# A nanobody on the helices of VapC: a walk through its mutations

The target is ribonuclease VapC from bacteria, the toxin half of a toxin–antitoxin pair; the sequence used here may be one domain of it. The binder is a nanobody, a single antibody domain that reaches its target mainly through three loops, CDR1, CDR2 and CDR3. The structures and the binding effects described here are all computed, and none has been tested by experiment.

Target sequence: MLLPDINVWIALAFDSHLHHAAALKWFQTSNDLPLYFCRLTQQGFLRIATNPKAVGADAVTLNNAWSLYDQMLGDDRIVYKDEPKGIEPVWRRLTVDYKFSNKVWSDAYLAAFAIQGSLRLVSFDKGFAKFPDLQSQILS

Starting nanobody: EVQLVESGGGLVQAGGSLRLFCAASGFDIRVFSMAWLRQAPGKRREWVALITVTGLTRYADSVKDRFTISRDNAKNTVSLQMNSLKPEDTAIYFCARVFRKEVDLWGQGTQVTVSS

Residues are numbered sequentially along each chain, not by an antibody numbering scheme.

The starting nanobody sits mostly on target helices, with some contact to nearby loops. From CDR1, Val31 rests against the target's Asn64, Ser67 and Leu68, Phe32 touches Gln71, and Ser33 hydrogen-bonds to Gln71 through both its backbone and its side chain. Arg30 lies along the target's Phe14 and Asp58. In CDR2, Val53 covers Leu68 and Gln71, Thr54 reaches Leu12, Met72 and His20, and Leu56 sits against Leu24 and Gln28. In CDR3, Val98 offers a backbone hydrogen bond to Gln71, Phe99 leans on Asp70 and Gln71, and Arg100 lies against Gly74. The target surface is therefore mixed: greasy patches from Leu12, Leu24, Leu68 and Met72, with the polar Gln71 near the middle.

Each round mutates the parent sequence, meaning the best design so far. A mutation is kept only if the new design is predicted to be better.

## Round 1: Phe32Glu and Leu56Ser

This round changes Phe32 in CDR1 to glutamate and Leu56 in CDR2 to serine. The double mutant is predicted to bind more weakly, so the parent sequence stays as it was. Glu32 does form a hydrogen bond to the target's Gln71, but the backbone bond from Ser33 to the same residue disappears. Ser56 keeps only faint contact with Leu24, Phe27 and Gln28, where Leu56 had sat firmly against Leu24 and Gln28. A likely reason is that serine is too small and polar to replace leucine beside a greasy patch, though the pair cannot show how much each mutation costs.

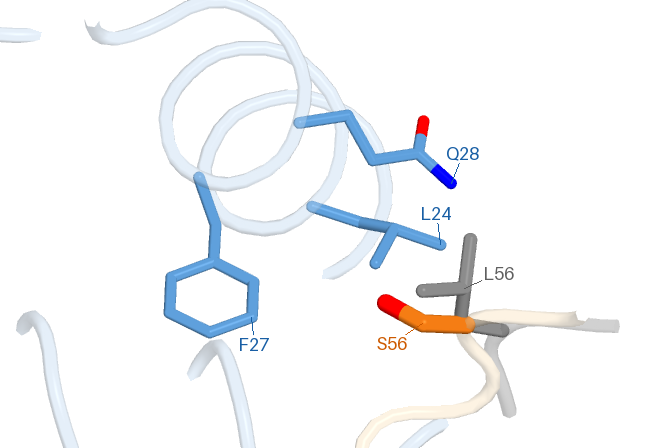
Close-up of Leu56Ser with the target's Leu24, Phe27 and Gln28; the old side chain is gray, the new one orange and the target's residues blue. Only one of the repeated predictions is pictured each time, with dashes for its possible hydrogen bonds; the text counts only contacts that most of the models share.

## Round 2: Ser33Asn and Gly55Ser

Here Ser33 in CDR1 becomes asparagine and Gly55 in CDR2 becomes serine. Predicted affinity is higher, and both mutations enter the parent sequence. Asn33 keeps the two hydrogen bonds that Ser33 made to the target's Gln71 and also lies against that residue. Gly55 had no steady contact with the target, whereas Ser55 hydrogen-bonds to Asp15. The gain probably reflects added polar side chains facing polar partners, but the two mutations arrive together and their shares are unknown.

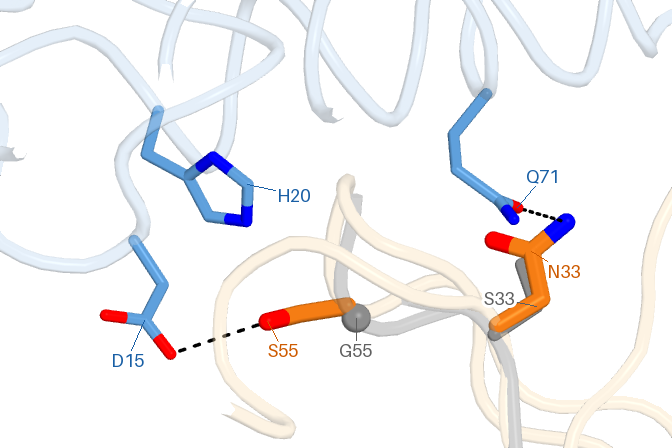
Close-up of Ser33Asn and Gly55Ser with the target's Asp15, His20 and Gln71.

## Round 3: Val53Gly and Ser55Leu

Both mutations fall in CDR2: Val53 becomes glycine, and the newly introduced Ser55 becomes leucine. The result is predicted to bind much more weakly, and neither is kept. In the parent sequence Val53 covers the target's Leu68 and Gln71, while Ser55 hydrogen-bonds to Asp15. The model of the mutant is too uncertain to read new contacts from it. One can infer that glycine, with no side chain, cannot cover Leu68, and that leucine cannot replace the hydrogen bond to Asp15.

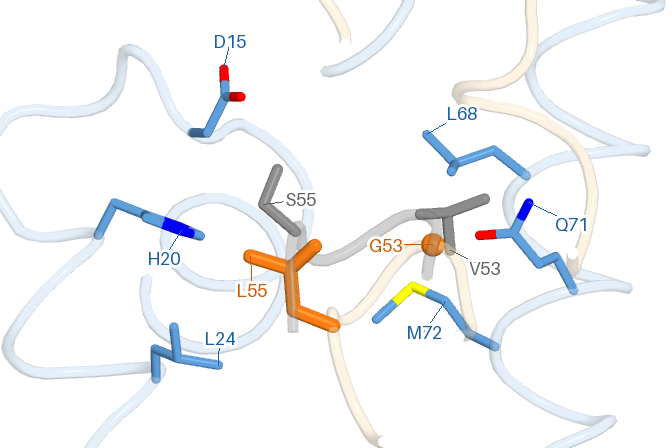
Close-up of Val53Gly and Ser55Leu with the target's Asp15, His20, Leu24, Leu68, Gln71 and Met72.

## Round 4: Asp28Tyr, Arg30Tyr and Val53Asn

Two CDR1 residues, Asp28 and Arg30, become tyrosine, and Val53 in CDR2 becomes asparagine. Together they are predicted to impair binding severely, so the parent sequence is unchanged. Before the change, Asp28 only grazes the target's Asn64, Arg30 rests on Val60, and Val53 covers Leu68 and Gln71. Again the modelled placement is not reliable enough to say what the new side chains touch. Swapping a greasy valine for a polar asparagine beside Leu68 may contribute, but three mutations at once leave the blame unassigned.

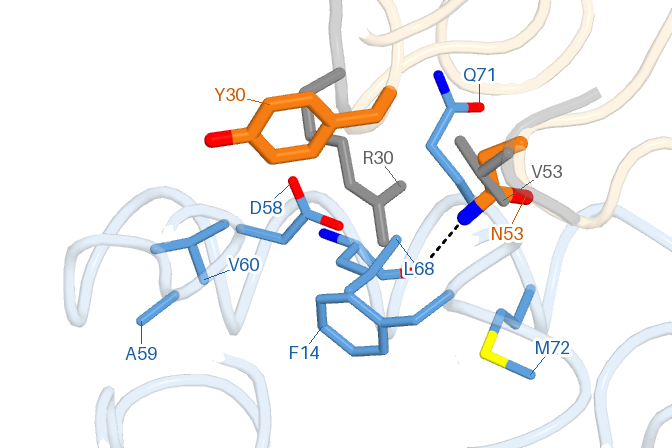
Close-up of Arg30Tyr and Val53Asn with the target's Phe14, Asp58, Ala59, Val60, Leu68, Gln71 and Met72.

## Round 5: Asn33Trp, Val53Gly and Phe99Tyr

This round places tryptophan at position 33 in CDR1, glycine at 53 in CDR2 and tyrosine at 99 in CDR3. Predicted affinity is far lower, and the parent sequence stands. The new contacts look rich: Trp33 still hydrogen-bonds to the target's Gln71 and spreads over Gly74 and Asp75, Tyr99 hydrogen-bonds to Asp70, and Arg100 forms a salt bridge with Asp70. Against that, Gly53 just grazes Ala13, and the bond from Ser55 to Asp15 is gone. The bulk of tryptophan may push neighboring loops out of place, which new contacts do not repay.

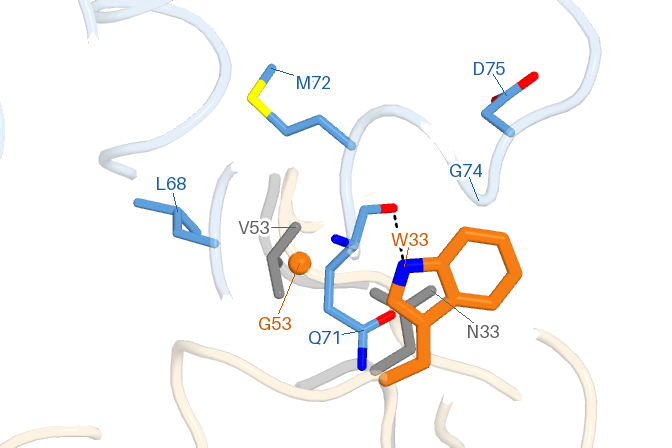
Close-up of Asn33Trp and Val53Gly with the target's Leu68, Gln71, Met72, Gly74 and Asp75.

## Round 6: Val31Ile and Ser55Gln

Val31 in CDR1 becomes isoleucine, and Ser55 in CDR2 becomes glutamine. The pair is predicted to bind much more weakly and is dropped. Ile31 keeps the target's Asn64 and Ser67 but loses Leu68. Gln55 retains the hydrogen bond to Asp15 and adds contact with His20 and Leu24. The notable loss is elsewhere: Asn33 gives up both hydrogen bonds to Gln71. Perhaps the two longer side chains shift the loops enough to break that central contact.

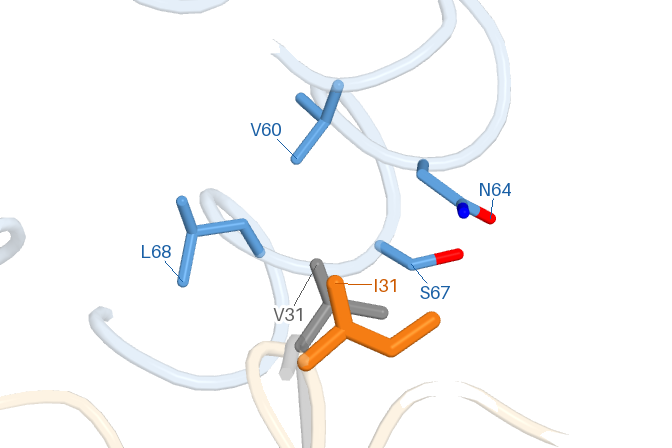
Close-up of Val31Ile with the target's Val60, Asn64, Ser67 and Leu68.

## Round 7: Phe32Trp, Leu56Ile and Arg100Pro

The mutations cover all three loops: Phe32Trp in CDR1, Leu56Ile in CDR2 and Arg100Pro in CDR3. Binding is predicted to be greatly impaired, and none is carried forward. Trp32 has only slight contact with the target's Gln71, which Phe32 had held properly. Ile56 trades Leu24 for Phe27 while keeping Gln28. Pro100 still touches Gly74 but loses the hydrogen bond that the arginine side chain made to the backbone of Leu73, as expected of a side chain with no polar group. The bond from Ser55 to Asp15 and the backbone bond from Asn33 to Gln71 also vanish.

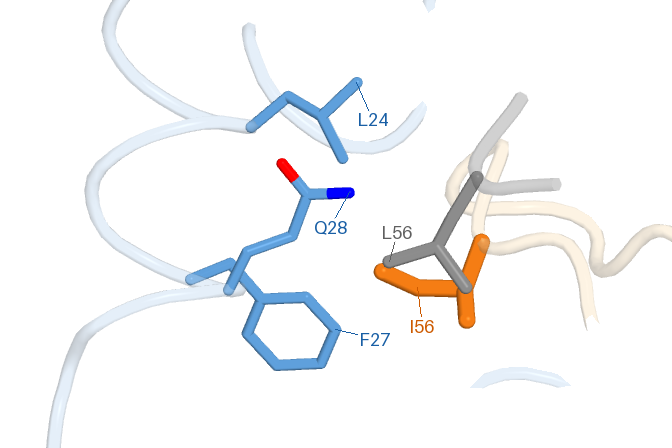
Close-up of Leu56Ile with the target's Leu24, Phe27 and Gln28.

## Round 8: Asp28Tyr

Asp28Tyr, in CDR1, is now tried alone. On its own it is predicted to bind far more weakly than the parent sequence, which is kept. Both the old and the new residue touch the target's Asn64 only lightly, so the direct contact hardly changes. The damage appears at a distance: Asn33 loses its backbone hydrogen bond to Gln71, Ser55 its bond to Asp15, and Arg100 its contact with Gly74. A plausible reading is that a bulky aromatic ring in place of a small charged residue disturbs how the whole nanobody settles.

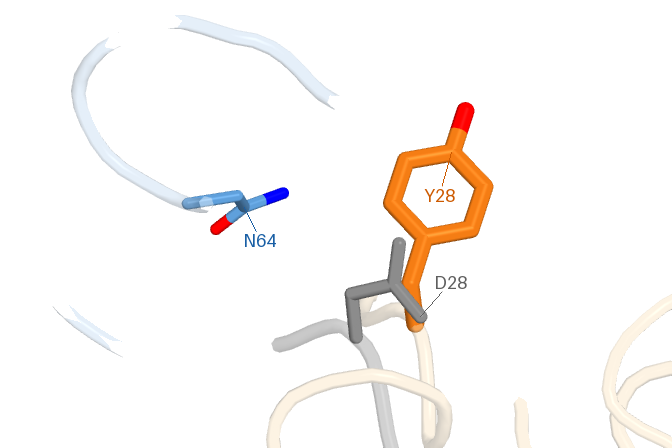
Close-up of Asp28Tyr with the target's Asn64.

## Round 9: Ile29Val

A single CDR1 mutation trims Ile29 to valine. It is predicted to improve binding, and Val29 joins the parent sequence. Neither residue has steady contact with the target. The one visible gain is next door, where Phe32 now rests against the target's Ser67 as well as Gln71. The slightly smaller side chain may let the loop settle a little differently, but the contacts explain this result only in part.

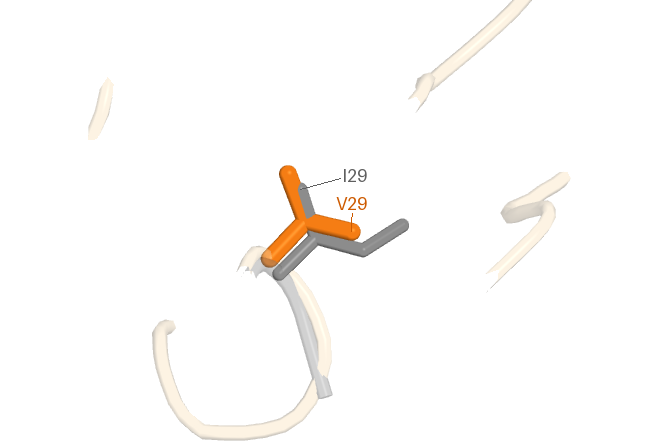
Close-up of Ile29Val, with no target residue close enough to be drawn.

## Round 10: Phe99Ile and Arg100Asn

Two neighbors in CDR3 change, Phe99 to isoleucine and Arg100 to asparagine. Predicted affinity is lower, so the parent sequence remains. Ile99 has only a weak hold on the target's Gln71, where Phe99 had sat firmly, and Asn100 loses steady contact with Gly74. Phe32 also lets go of Ser67. The simplest inference is size: both replacements are smaller than the residues they replace and cover less of the target. Which one matters more stays open.

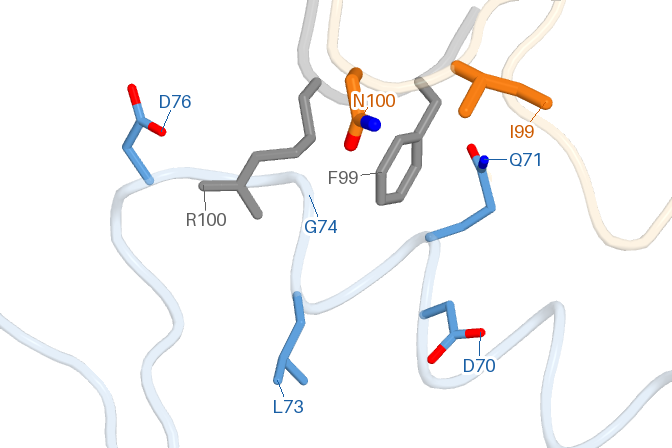
Close-up of Phe99Ile and Arg100Asn with the target's Asp70, Gln71, Leu73, Gly74 and Asp76.

## Round 11: Thr54Ile, Thr57Ile and Val98Thr

Thr54 and Thr57 in CDR2 become isoleucine, and Val98 in CDR3 becomes threonine. The triple mutant is predicted to bind more tightly, and all three mutations are carried forward. Ile54 gives up the backbone hydrogen bond to the target's His20 but now touches Leu24 and Phe27 as well as Leu12 and Met72. Residue 57 has no steady contact before or after, and Thr98 keeps the backbone bond to Gln71. The nanobody's Arg58 also no longer lies close to the target's like-charged Arg77. A greasy side chain among greasy neighbors is the likeliest source of the gain, though the other two mutations may share in it.

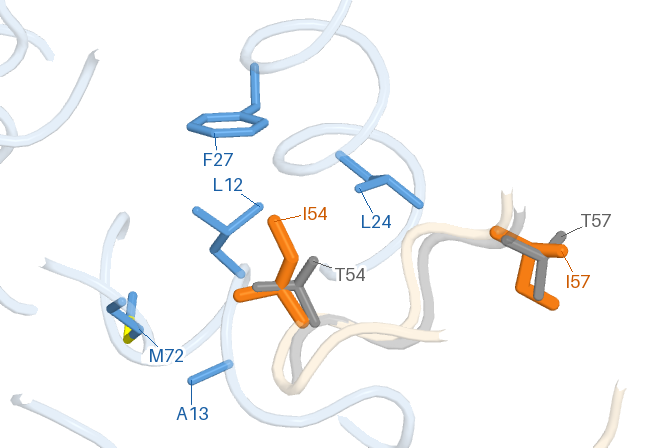
Close-up of Thr54Ile and Thr57Ile with the target's Leu12, Ala13, Leu24, Phe27 and Met72.

## Round 12: Phe32Ile and Arg100Leu

Phe32 in CDR1 becomes isoleucine, and Arg100 in CDR3 becomes leucine. The double mutant is predicted to bind much more weakly, and the parent sequence is retained. Phe32 had rested on the target's Ser67 and Gln71; Ile32 keeps just a trace of contact with Gln71. Leu100 still lies against Gly74. The loss probably owes something to isoleucine lacking the broad, flat ring of phenylalanine, but the removal of arginine's charge may matter too.

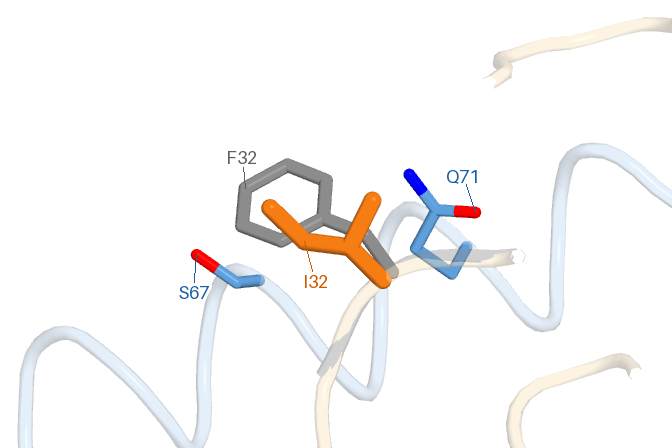
Close-up of Phe32Ile with the target's Ser67 and Gln71.

## Round 13: Asp28Thr and Ile54Phe

Asp28 in CDR1 becomes threonine, and Ile54 in CDR2 becomes phenylalanine. Predicted affinity is essentially unchanged, so the parent sequence is not replaced. Thr28 keeps the hydrogen bond that Asp28 now makes to the target's Asn64. Phe54 loses Leu24 but gains Ile78, holds on to Leu12, Phe27 and Met72, and restores the backbone bond to His20. Phenylalanine is also greasy, which may be why this pocket appears to accept it.

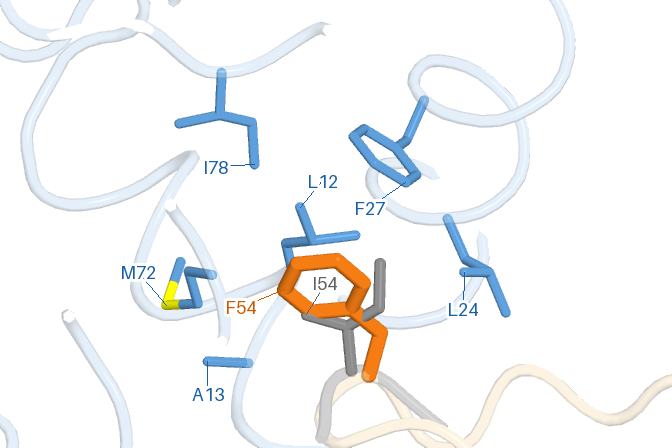
Close-up of Ile54Phe with the target's Leu12, Ala13, Leu24, Phe27, Met72 and Ile78.

## Round 14: Phe32Leu and Arg100Glu

Leucine replaces Phe32 in CDR1, and glutamate replaces Arg100 in CDR3. Together they are predicted to impair binding greatly, and neither is kept. Leu32 still touches the target's Gln71 but not Ser67. Glu100 remains against Gly74, while its neighbor Phe99 loses that same glycine. Since the target carries acidic residues nearby, including Asp70, reversing the charge at position 100 may be unfavorable; the shared round cannot separate this from the loss of the ring at 32.

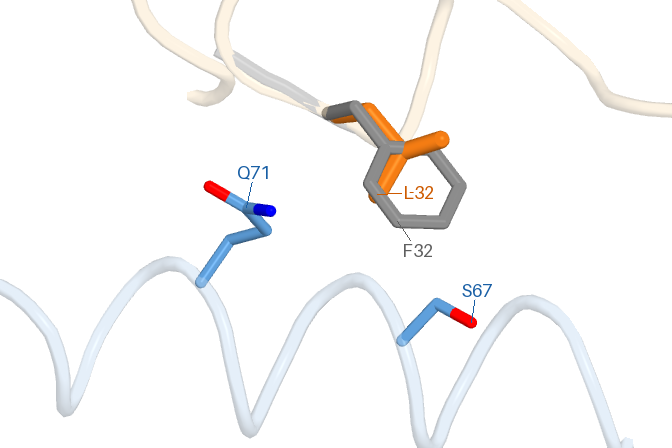
Close-up of Phe32Leu with the target's Ser67 and Gln71.

## Round 15: Val53Tyr and Ile54Leu

Two adjacent CDR2 residues change: Val53 to tyrosine and Ile54 to leucine. The outcome is a much lower predicted affinity, and the parent sequence holds. Tyr53 touches the target's Gln71 and Met72 and hydrogen-bonds to the backbone of Met72, but it no longer covers Leu68. Leu54 keeps Leu12 and Phe27 and loses Leu24 and Met72. Meanwhile Asn33 loses both hydrogen bonds to Gln71. Tyrosine is far larger than valine and may crowd this central spot.

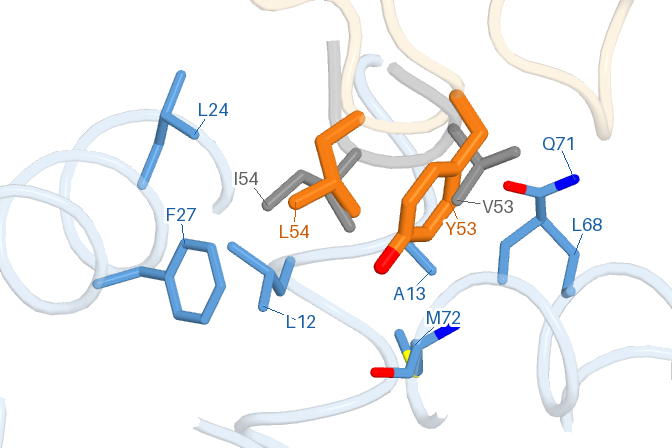
Close-up of Ile54Leu and Val53Tyr with the target's Leu12, Ala13, Leu24, Phe27, Leu68, Gln71 and Met72.

## Round 16: Val31Leu, Leu56Arg and Phe99Tyr

The mutations are Val31Leu in CDR1, Leu56Arg in CDR2 and Phe99Tyr in CDR3. This combination is predicted to bind far more weakly, so nothing is carried forward. Arg56 forms salt bridges with the target's Asp75 and Asp76, and Tyr99 hydrogen-bonds to Asp70. Yet Leu31 keeps only Asn64, and the hydrogen bonds from Asp28 to Asn64 and from Ser55 to Asp15 are lost. The new charge pairs probably come at the price of the greasy contact that Leu56 made with Leu24.

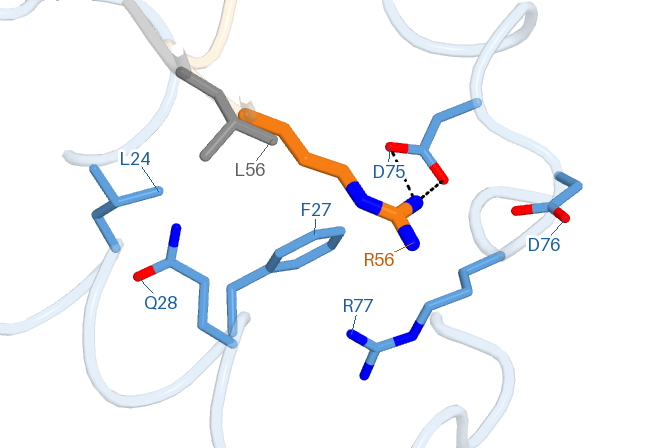
Close-up of Leu56Arg with the target's Leu24, Phe27, Gln28, Asp75, Asp76 and Arg77.

## Round 17: Phe32Tyr

Phe32 in CDR1 becomes tyrosine, with no other change. Binding is predicted to stay about the same, and the parent sequence keeps its phenylalanine. Tyr32 rests against the target's Ser67 and Gln71 just as Phe32 does, and Ser55 gains some contact with Asp15. Tyrosine preserves the aromatic ring, which plausibly explains why so little changes.

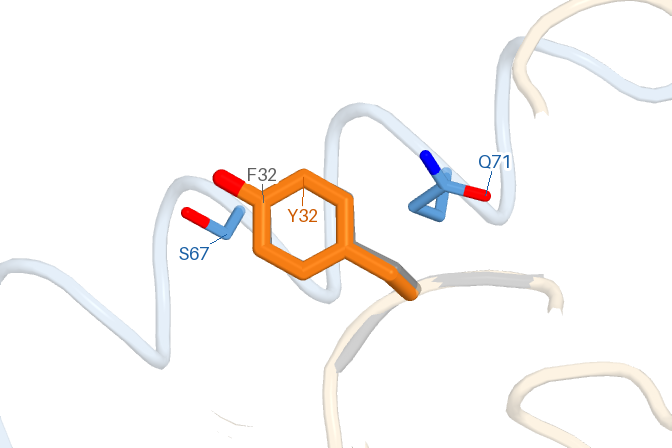
Close-up of Phe32Tyr with the target's Ser67 and Gln71.

## Round 18: Asn33His, Ile54Leu and Leu56Lys

Asn33 in CDR1 becomes histidine, while in CDR2 Ile54 becomes leucine and Leu56 becomes lysine. The triple mutant is predicted to bind much more weakly, and the parent sequence stays. His33 keeps its hydrogen bonds to the target's Gln71, and Leu54 still touches Leu12, Phe27 and Met72. Lys56, however, loses Leu24 and Gln28 and touches only Phe27, and the bond from Ser55 to Asp15 disappears. A charged lysine is probably a poor match for the greasy side of this site, although the other two mutations may also contribute.

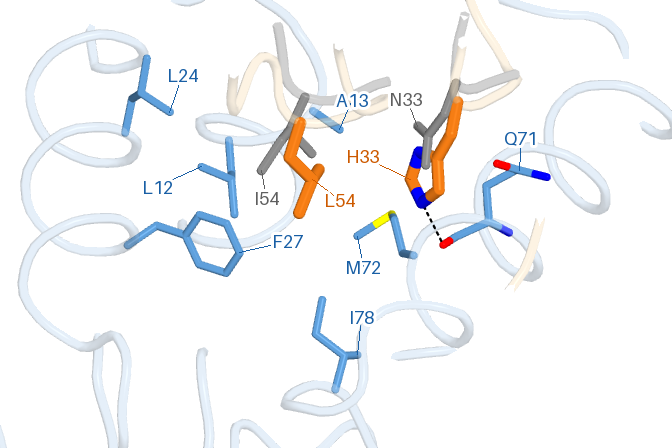
Close-up of Ile54Leu and Asn33His with the target's Leu12, Ala13, Leu24, Phe27, Gln71, Met72 and Ile78.

## The final design

The best design is the parent sequence that emerged from round 11. It carries Ile29Val, Ser33Asn, Thr54Ile, Gly55Ser, Thr57Ile and Val98Thr, and is predicted to bind far more tightly than the starting nanobody.

Final nanobody: EVQLVESGGGLVQAGGSLRLFCAASGFDVRVFNMAWLRQAPGKRREWVALITVISLIRYADSVKDRFTISRDNAKNTVSLQMNSLKPEDTAIYFCARTFRKEVDLWGQGTQVTVSS

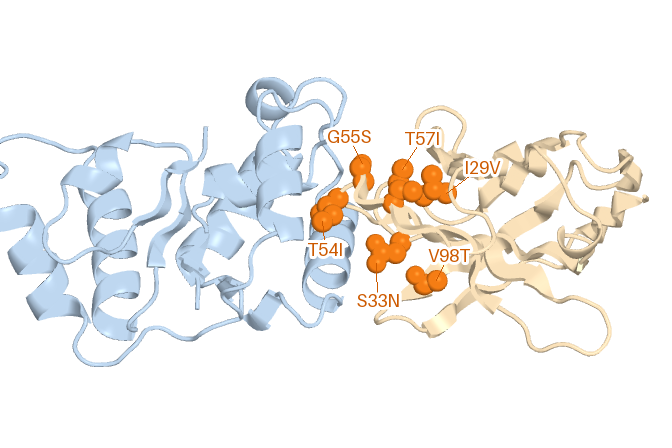
The whole final complex, with the target in pale blue, the binder in pale orange and the side chains that differ from the start shown as orange spheres.

## What this target wants from a binder

The predictions favor a binder centered on the target's Gln71. Asparagine at position 33 suits it, with hydrogen bonds and close contact; tryptophan and histidine there appear only in losing combinations. Position 32 favors an aromatic ring of moderate size: tyrosine alone matches phenylalanine, while glutamate, tryptophan, isoleucine and leucine all occur in weaker designs, always with other mutations.

In CDR2, position 54 favors a greasy side chain facing Leu12, Leu24, Phe27 and Met72. Isoleucine came in with a gain and phenylalanine seems tolerated, but leucine appears only in poor combinations. Leucine at 56 and valine at 53 are best left alone, since every replacement tried was part of a weaker design, though none was tested singly. Serine at 55 offers a hydrogen bond to Asp15; leucine and glutamine there did poorly in company.

In CDR3, phenylalanine at 99 and arginine at 100 look worth keeping, with the same caution about combined mutations. In CDR1, valine at 31 is likewise the safer choice. Position 28 should stay small and able to hydrogen-bond to Asn64, as aspartate and apparently threonine are; tyrosine is harmful there even alone. Valine at 29 helps without touching the target, a reminder that loop residues behind the interface count too.

The broader caution is that a new salt bridge or hydrogen bond is no guarantee of a better prediction. Several weaker designs gained one while losing the contacts to Gln71, Asp15 or the greasy patch.